# Side-chain swaps in a minibinder against a Providencia helix-turn-helix regulator

The site on this Providencia helix-turn-helix transcriptional regulator mixes nonpolar side chains with acidic and basic ones. A binder must cover the former without leaving the latter cut off from both water and a partner.

Target sequence: MNSTNSISSQVGLNLKKLRCDAGFTAFQFAKLVGIKSEQQLYRYERGVNKIGIDELVAALKALDISIGDFFEQIDKESLATDEFVDIDKEKHYIETQMIIDPSSNTY

Starting 71-residue minibinder: EEEEEEEEEEEKLRLFKEFFRAIREYAATGDPEKAKRIIKLYKRLAPYFKDSPIFKELMTPEARKILEEIQ

Predicted complex (target, then binder):
């Protein structure tokens, strides 16, 4: 089993993107989430170490990202194939509506 | 050993990726085969989280709704 195409590498890459977009340094984020050190966070982000689901959930919660949306993004990156046939343009339209905050009304 | 433990964590991540993929595919198609896949994946995942508050984060409202529909 080679880890070059591992889920950990995909998770780490996307977590780094989200962390950077939110404006956290590796040091700040590791401390916020409870990861041992910025070095361990870097290893998770590069896929060198395999982040556990507990730490991943804590990280995504700190970023206010739905874990379902997170894995959907990863799935899109590793898919682009025939198994995606029944979802046409509709998925982009739906995601756009969900991302845009139309509700000045909370509900 | 650390290496063995990390392989287990990677398997959990893979199962969750497949779980949310099956959720999305079922939501798009209503295919009973996708519903069966969701249940199968849920059963494999549940033992890891039965005593964990993480279960609440993993079972998003959308996922819970679908699990109730396909019983």
């Amino acid at each position: 089993m080679n880890s070059t195409n591992s889920i950990s590498s995909q998770v780490g890459l996307n977590l780094k993107k989200l962390r950077c977009d939110a404006g956290f340094t590796a040091f700040q984020f590791a401390k916020l989430v409870g990861i041992k050190s910025e070095q361990q966070l870097y290893r998770y982000e590069r896929g060198v170490n395999k982040i556990g689901i507990d730490e991943l959930v804590a990280a995504l919660k700190a970023l206010d990202i739905s874990i379902g949306d997170f894995f959907e993004q990863i799935d899109k990156e590793s898919l682009a194939t025939d198994e995606f046939v029944d979802i046409d343009k509709e998925k982009h339209y739906i995601e756009t509506q969900m991302i845009i905050d139309p509700s000045s009304n909370t509900y | 050993e650390e290496e063995e433990e990390e392989e287990e964590e990677e398997e959990k991540l893979r199962l969750f990726k497949e779980f949310f993929r099956a959720i999305r595919e079922y939501a798009a198609t209503g295919d009973p085969e996708k519903a069966k896949r969701i249940i199968k994946l849920y059963k494999r995942l549940a033992p890891y989280f039965k005593d964990s508050p993480i279960f609440k984060e993993l079972m998003t409202p959308e996922a819970r709704k679908i699990l109730e529909e396909i019983q």

All structures and outcomes here come from computation, not measurement. Each trial applies swaps to the baseline, the best binder so far.

## 1. Glu6→Asp, Arg21→Asn, Arg24→Ile, Leu58→Trp

Binder Glu6 touches target Lys50, Leu58 touches target Ile67, and both arginines meet target Asp75, Arg24 through a salt bridge. The variant scores below the baseline. The pose shifts, Trp58 rests on target Val57, and the bridge and position 6 contact vanish. Lost charge pairing may contribute.

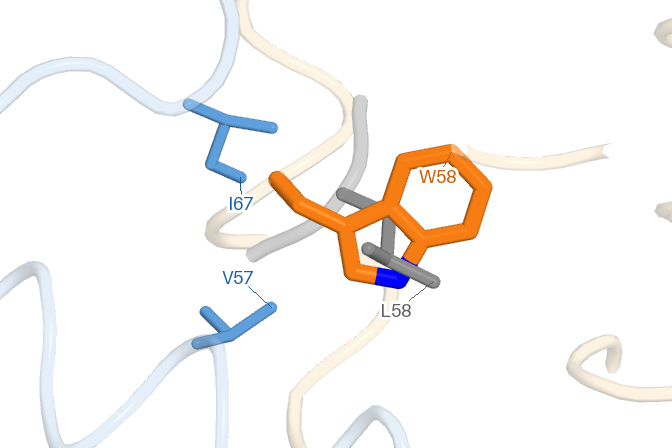
Leu58→Trp near target Val57 and Ile67, with the old side chain gray, the new orange and target residues blue. Only one of the repeated predictions is pictured each time, with dashes for its possible hydrogen bonds; a bond that most other predictions lack is treated as absent in the text.

## 2. Lys17→Arg, Arg24→Phe

Both original residues form salt bridges with target Asp75. The swaps are computed to be unfavorable. Arg17 keeps its bridge and adds a hydrogen bond to target Gln10, but Phe24 retains only target Glu72. A nonpolar ring probably suits this acidic patch poorly.

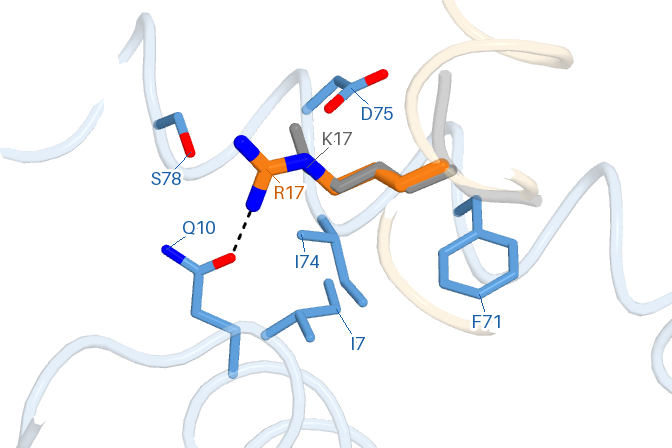
Lys17→Arg with target Ile7, Gln10, Phe71 and Asp75.

## 3. Glu7→Val, Leu13→Tyr, Thr29→Ser

Of these residues, only Leu13 engages the target, at Ile7 and Ile53. The set is predicted to be tolerated, and the baseline stands. Tyr13 reaches further and hydrogen-bonds to the backbone of target Ile51, while binder Lys17 loses its salt bridge, perhaps cancelling the gain.

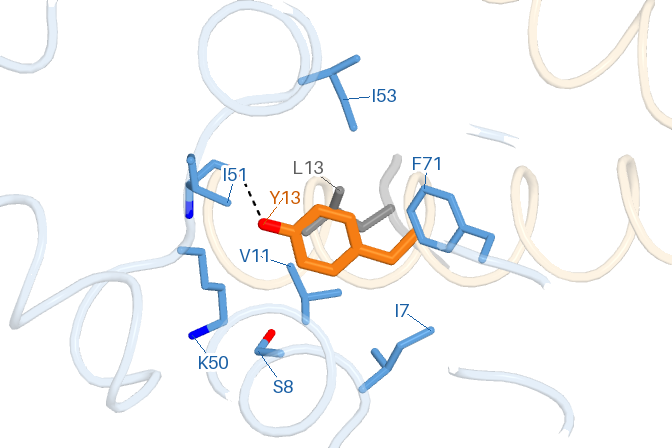
Leu13→Tyr with target Ile7, Val11, Ile51 and Ile53.

## 4. Glu33→Lys, Ile54→Val, Glu57→Pro, Lys65→Arg

In the binder's loop, Ile54 touches target Asp54 and Val57, and Glu57 pairs with target Lys61; the other two lack stable contacts. The variant scores level with the baseline and is set aside. Pro57 forfeits the salt bridge, possibly offset by binder Leu58 reaching target Val57.

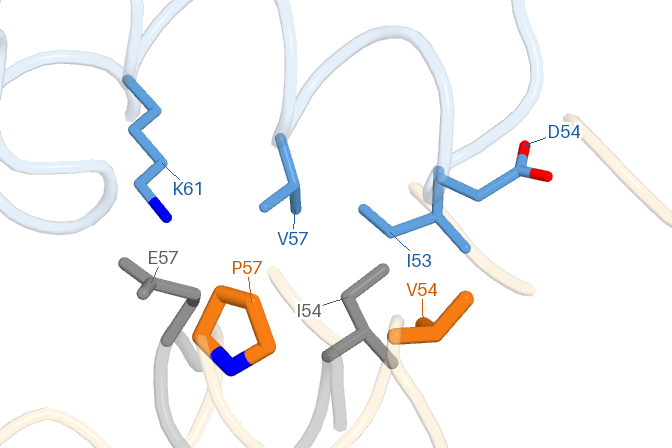
Ile54→Val and Glu57→Pro with target Asp54, Val57 and Lys61.

## 5. Glu11→Arg, Phe16→Leu

Binder Phe16 lies against target Ile53 and Phe71, while Glu11 has no lasting partner. The pair is predicted to be advantageous and is carried forward. Leu16 keeps the same neighbors and Arg11 gains none, so their contacts do not explain the improvement.

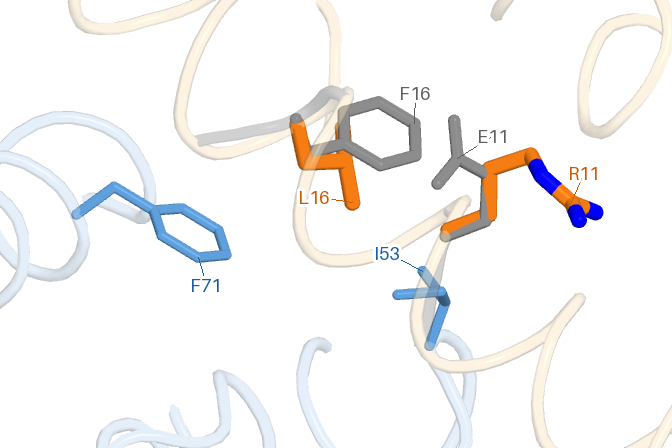
Phe16→Leu and Glu11→Arg with target Ile53 and Phe71.

## 6. Glu9→Gln, Lys17→Tyr, Phe20→Lys

Binder Glu9 grazes target Gly52, Lys17 pairs with target Asp75, and Phe20 covers target Ile67, Gly68 and Phe71. The swaps are predicted to be severely damaging. No reliable pose emerges. A charge on the nonpolar patch beneath Phe20 is one plausible cause.

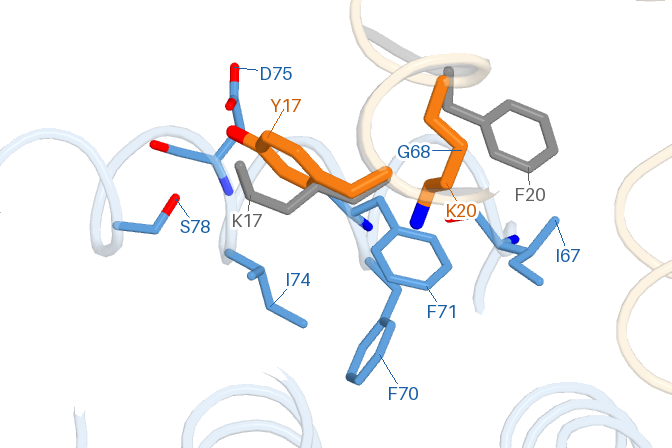
Lys17→Tyr and Phe20→Lys, overlaid on the baseline pose, with target Ile67, Phe71 and Asp75.

## 7. Glu2→Pro, Pro47→Lys, Ile54→Val

Only Ile54 contacts the target, at Ile53, Asp54 and Val57. Superior by the score, this variant becomes the baseline. Val54 keeps just target Val57, and the others remain unengaged. Since Val54 also appears in the neutral trial 4, the benefit may lie elsewhere, perhaps in removing a proline from the binder's second helix.

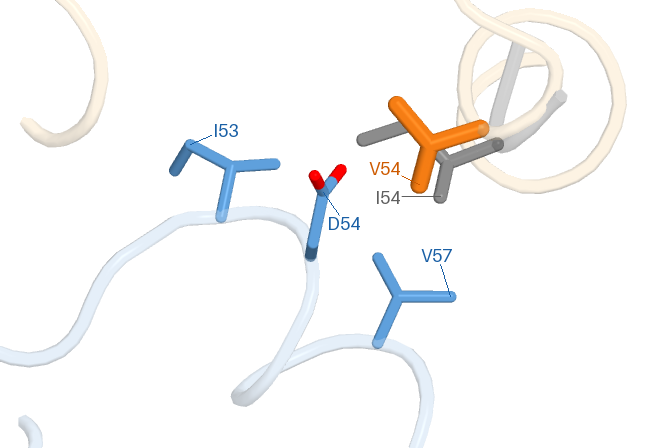
Ile54→Val with target Ile53, Asp54 and Val57.

## 8. Glu9→Ile, Arg14→Leu

Binder Glu9 skims the target around Gly52, and Arg14 brushes target Ile7. The variant scores above the baseline and replaces it. Ile9 settles against target Lys50 and Gly52, and Leu14 against target Ile7. Firmer nonpolar packing at either position could account for this.

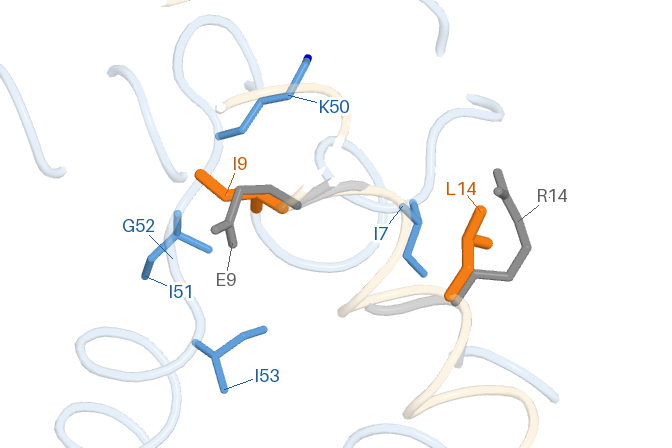
Glu9→Ile and Arg14→Leu with target Ile7, Lys50 and Gly52.

## 9. Lys17→Phe, Glu57→Ala, Glu68→Ala

Binder Lys17 and Glu57 form salt bridges with target Asp75 and Lys61, respectively; Glu68 has no stable contact. The swaps are computed to be neutral and are not kept. Phe17 adds target Ile7, which may balance the loss of both bridges.

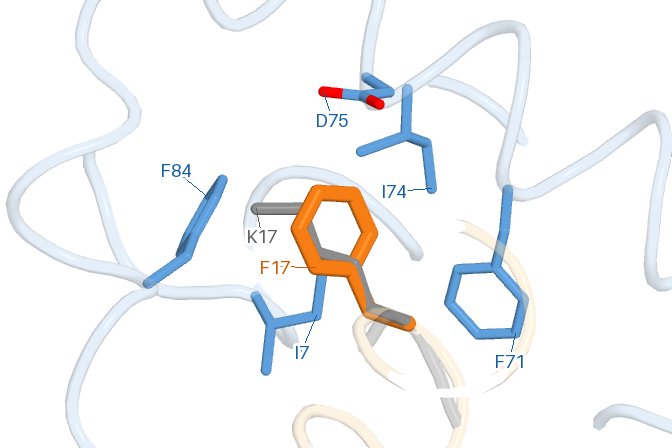
Lys17→Phe with target Ile7, Phe71, Ile74 and Asp75.

## 10. Lys17→Phe, Glu69→Ala

Besides its salt bridge, binder Lys17 touches target Phe71 and Ile74, whereas Glu69 is unengaged. The result is about even, leaving the baseline in place. In a shifted pose Phe17 again reaches target Ile7, suggesting an equal trade of charge pairing for packing.

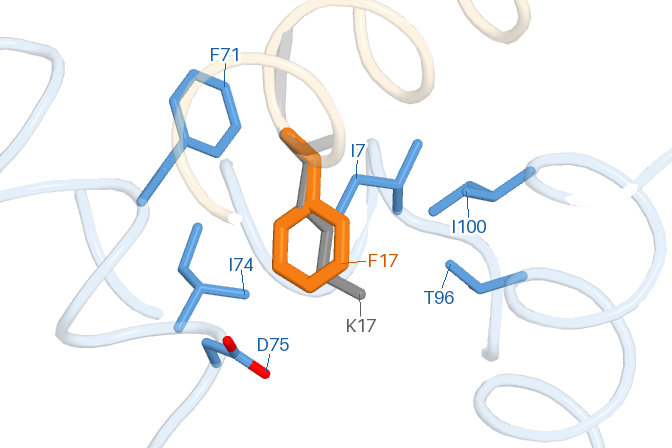
Lys17→Phe beside target Ile7, Phe71, Ile74 and Asp75.

## 11. Arg21→Lys, Val54→His, Glu57→Gln, Thr60→Tyr

Binder Arg21 meets target Asp75, Val54 meets target Val57, Glu57 pairs with target Lys61, and Thr60 grazes target Ile67. The variant scores far below the baseline. Lys21 and Gln57 hardly reach their partners, Tyr60 has none, and binder Phe20 leaves target Phe71. These losses likely outweigh His54's added contact with target Asp54.

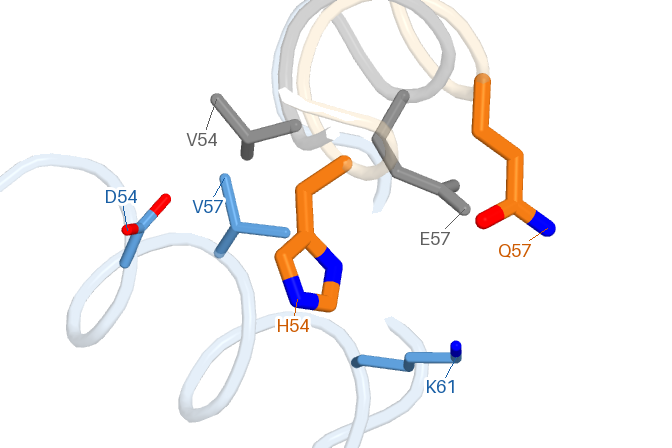
Glu57→Gln and Val54→His with target Asp54, Val57 and Lys61.

## 12. Leu13→Ile, Leu14→Phe, Phe20→Tyr, Leu58→Lys

Between them the binder's three leucines cover target Ile7 and Ile53, while Phe20 lies on target Ile67 and Phe71. The set is computed to be strongly unfavorable. Without a dependable pose, altered shape or the new charge on nonpolar surface can only be suspected.

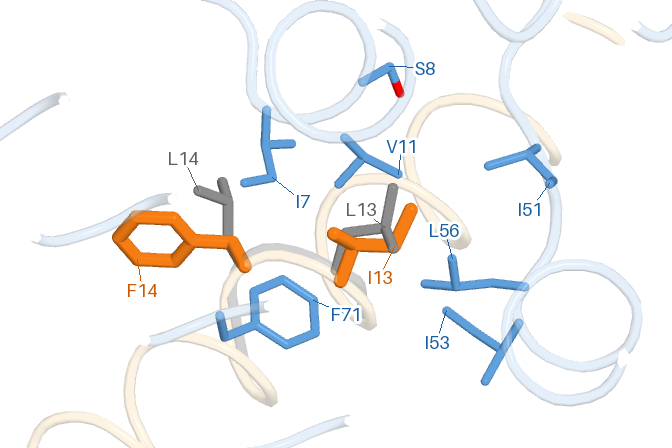
Leu13→Ile and Leu14→Phe, overlaid on the baseline pose, with target Ile7 and Ile53.

## 13. Glu10→Arg, Leu14→Phe, Glu57→Arg, Leu58→Pro

Binder Glu10 and Glu57 pair with target Lys50 and Lys61, and the leucines touch target Ile7 and Ile53. This variant is far inferior by the score, and its placement is uncertain. Arginines facing lysines may be repelled, although Pro58 or Phe14, shared with trial 12, could also be responsible.

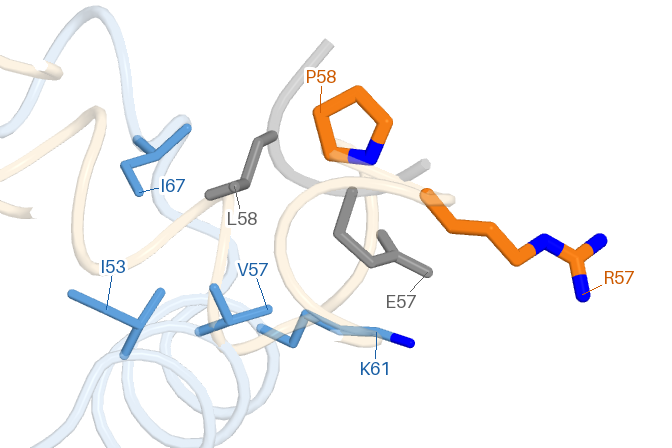
Glu57→Arg and Leu58→Pro, overlaid on the baseline pose, with target Ile53, Val57 and Lys61.

## 14. Glu1→Ser, Glu5→Ser, Lys17→Phe, Glu68→Ala

The three glutamates lack stable contacts; binder Lys17 meets target Phe71, Ile74 and Asp75. The combination is computed to be favorable and is adopted. The pose shifts, and Phe17 adds target Ile7 and Phe84. Because Phe17 brings no net gain in trials 9 and 10, the serines may matter, perhaps by reducing negative charge.

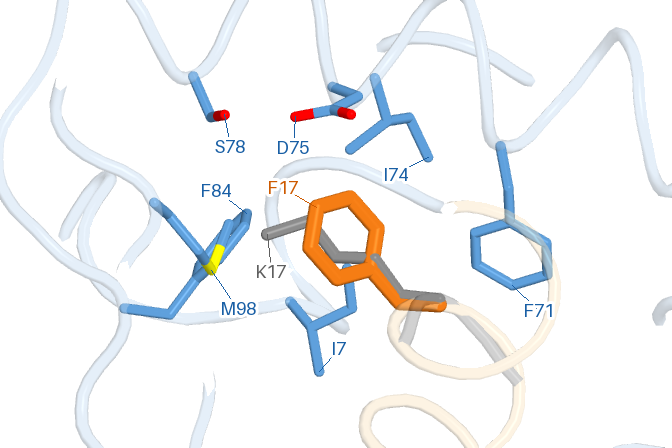
Lys17→Phe with target Ile7, Phe71, Ile74 and Phe84.

## 15. Glu6→Ser, Glu18→Asp, Phe20→His, Phe49→Tyr

Binder Glu6 touches target Lys50, Phe49 touches target Ile53, Phe20 spans target Ile67, Gly68 and Phe71, and Glu18 is unengaged. The swaps are predicted to be tolerated but are not retained. Ser6 and Tyr49 keep those partners, while His20 holds only target Ile67. Asp18 may compensate by hydrogen-bonding to the backbone of target Ile87, despite approaching the like-charged target Asp86.

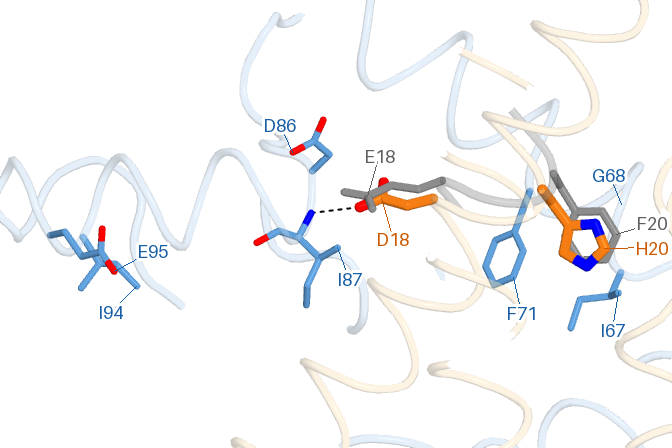
Phe20→His and Glu18→Asp with target Ile67, Phe71, Asp86 and Ile87.

## 16. Ile9→Gln, Arg11→Ala, Glu18→Leu

Binder Ile9 rests on target Lys50, Arg11 brushes target Ile87, and Glu18 has no lasting partner. The variant is inferior by the score. Gln9 hydrogen-bonds to the backbone of target Gly52, and Ala11 and Leu18 reach target Met98 and Lys91. However, the pose shifts and binder Phe17 loses target Phe84, possibly the greater cost.

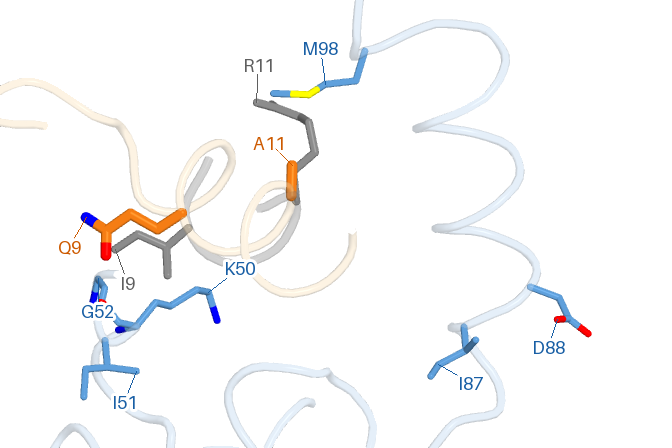
Arg11→Ala and Ile9→Gln with target Lys50, Gly52, Ile87 and Met98.

## 17. Ile9→Glu, Leu13→Met, Phe17→Leu

Binder Ile9 touches target Lys50, while Leu13 and Phe17 share target Ile7. Together the swaps are predicted to be damaging. In a shifted pose Met13 reaches target Leu56, but Glu9 makes only glancing contact and Leu17 misses target Ile7 and Phe84. Reduced packing is the likely reason.

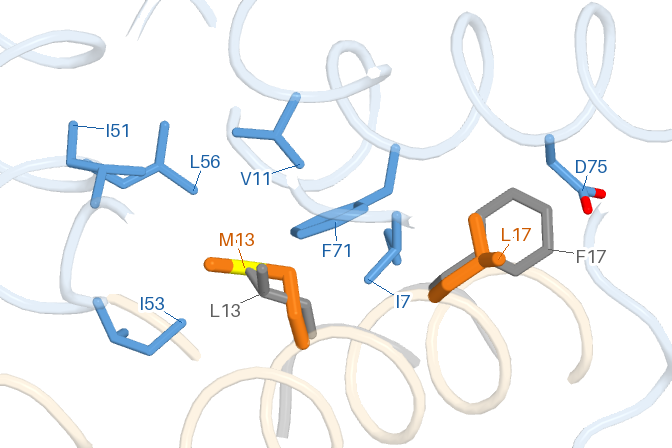
Leu13→Met and Phe17→Leu with target Ile7, Ile53, Leu56 and Phe71.

## 18. Ile9→Asp, Arg37→Gln

Binder Ile9 lies against target Lys50; Arg37 has no stable contact. The pair scores below the baseline. The pose shifts, and Asp9 merely skims target Lys50 despite their opposite charges. With Gln37 also unengaged, this suggests that nonpolar bulk serves position 9 better than charge.

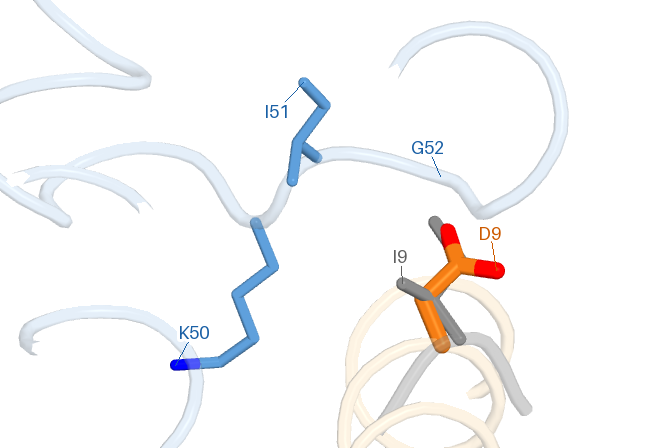
Ile9→Asp with target Lys50, Ile51 and Gly52.

## The resulting design

The best design comes from trial 14 and includes the swaps of trials 5, 7 and 8. It scores far above the start, with a confidently predicted interface.

Final sequence: SPEESEEEIERKLLLLFEFFRAIREYAATGDPEKAKRIIKLYKRLAKYFKDSPVFKELMTPEARKILAEIQ

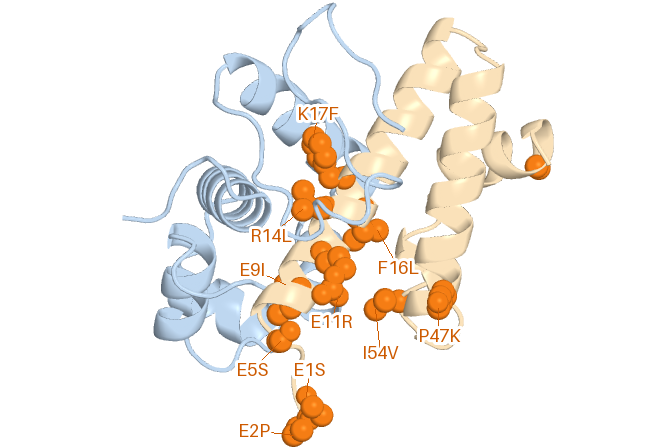
The final complex, with the target pale blue, the binder pale orange and side chains that differ from the start as orange spheres.

The predictions favor a nonpolar face on the binder's first helix. Leu13, Leu14, Leu16, Phe17 and Phe20 together cover target Ile7, Ile53, Ile67 and Phe71, and binder Ile9 lies against target Lys50. Binder Phe49 and Val54 extend the packing over target Ile53 and Val57. The advantage of phenylalanine at position 17 appears to depend on the accompanying swaps.

Around this face, the predictions favor complementary charges: binder Glu10 and Glu57 opposite target Lys50 and Lys61, and binder Arg21 and Arg24 opposite target Asp75. They disfavor variants with a polar residue at binder position 9, phenylalanine at 14, a nonpolar residue at 24, lysine at 20, arginine at 10 and 57, or tryptophan, lysine or proline at 58. Each of these is tested only alongside other swaps, so its individual cost remains an inference.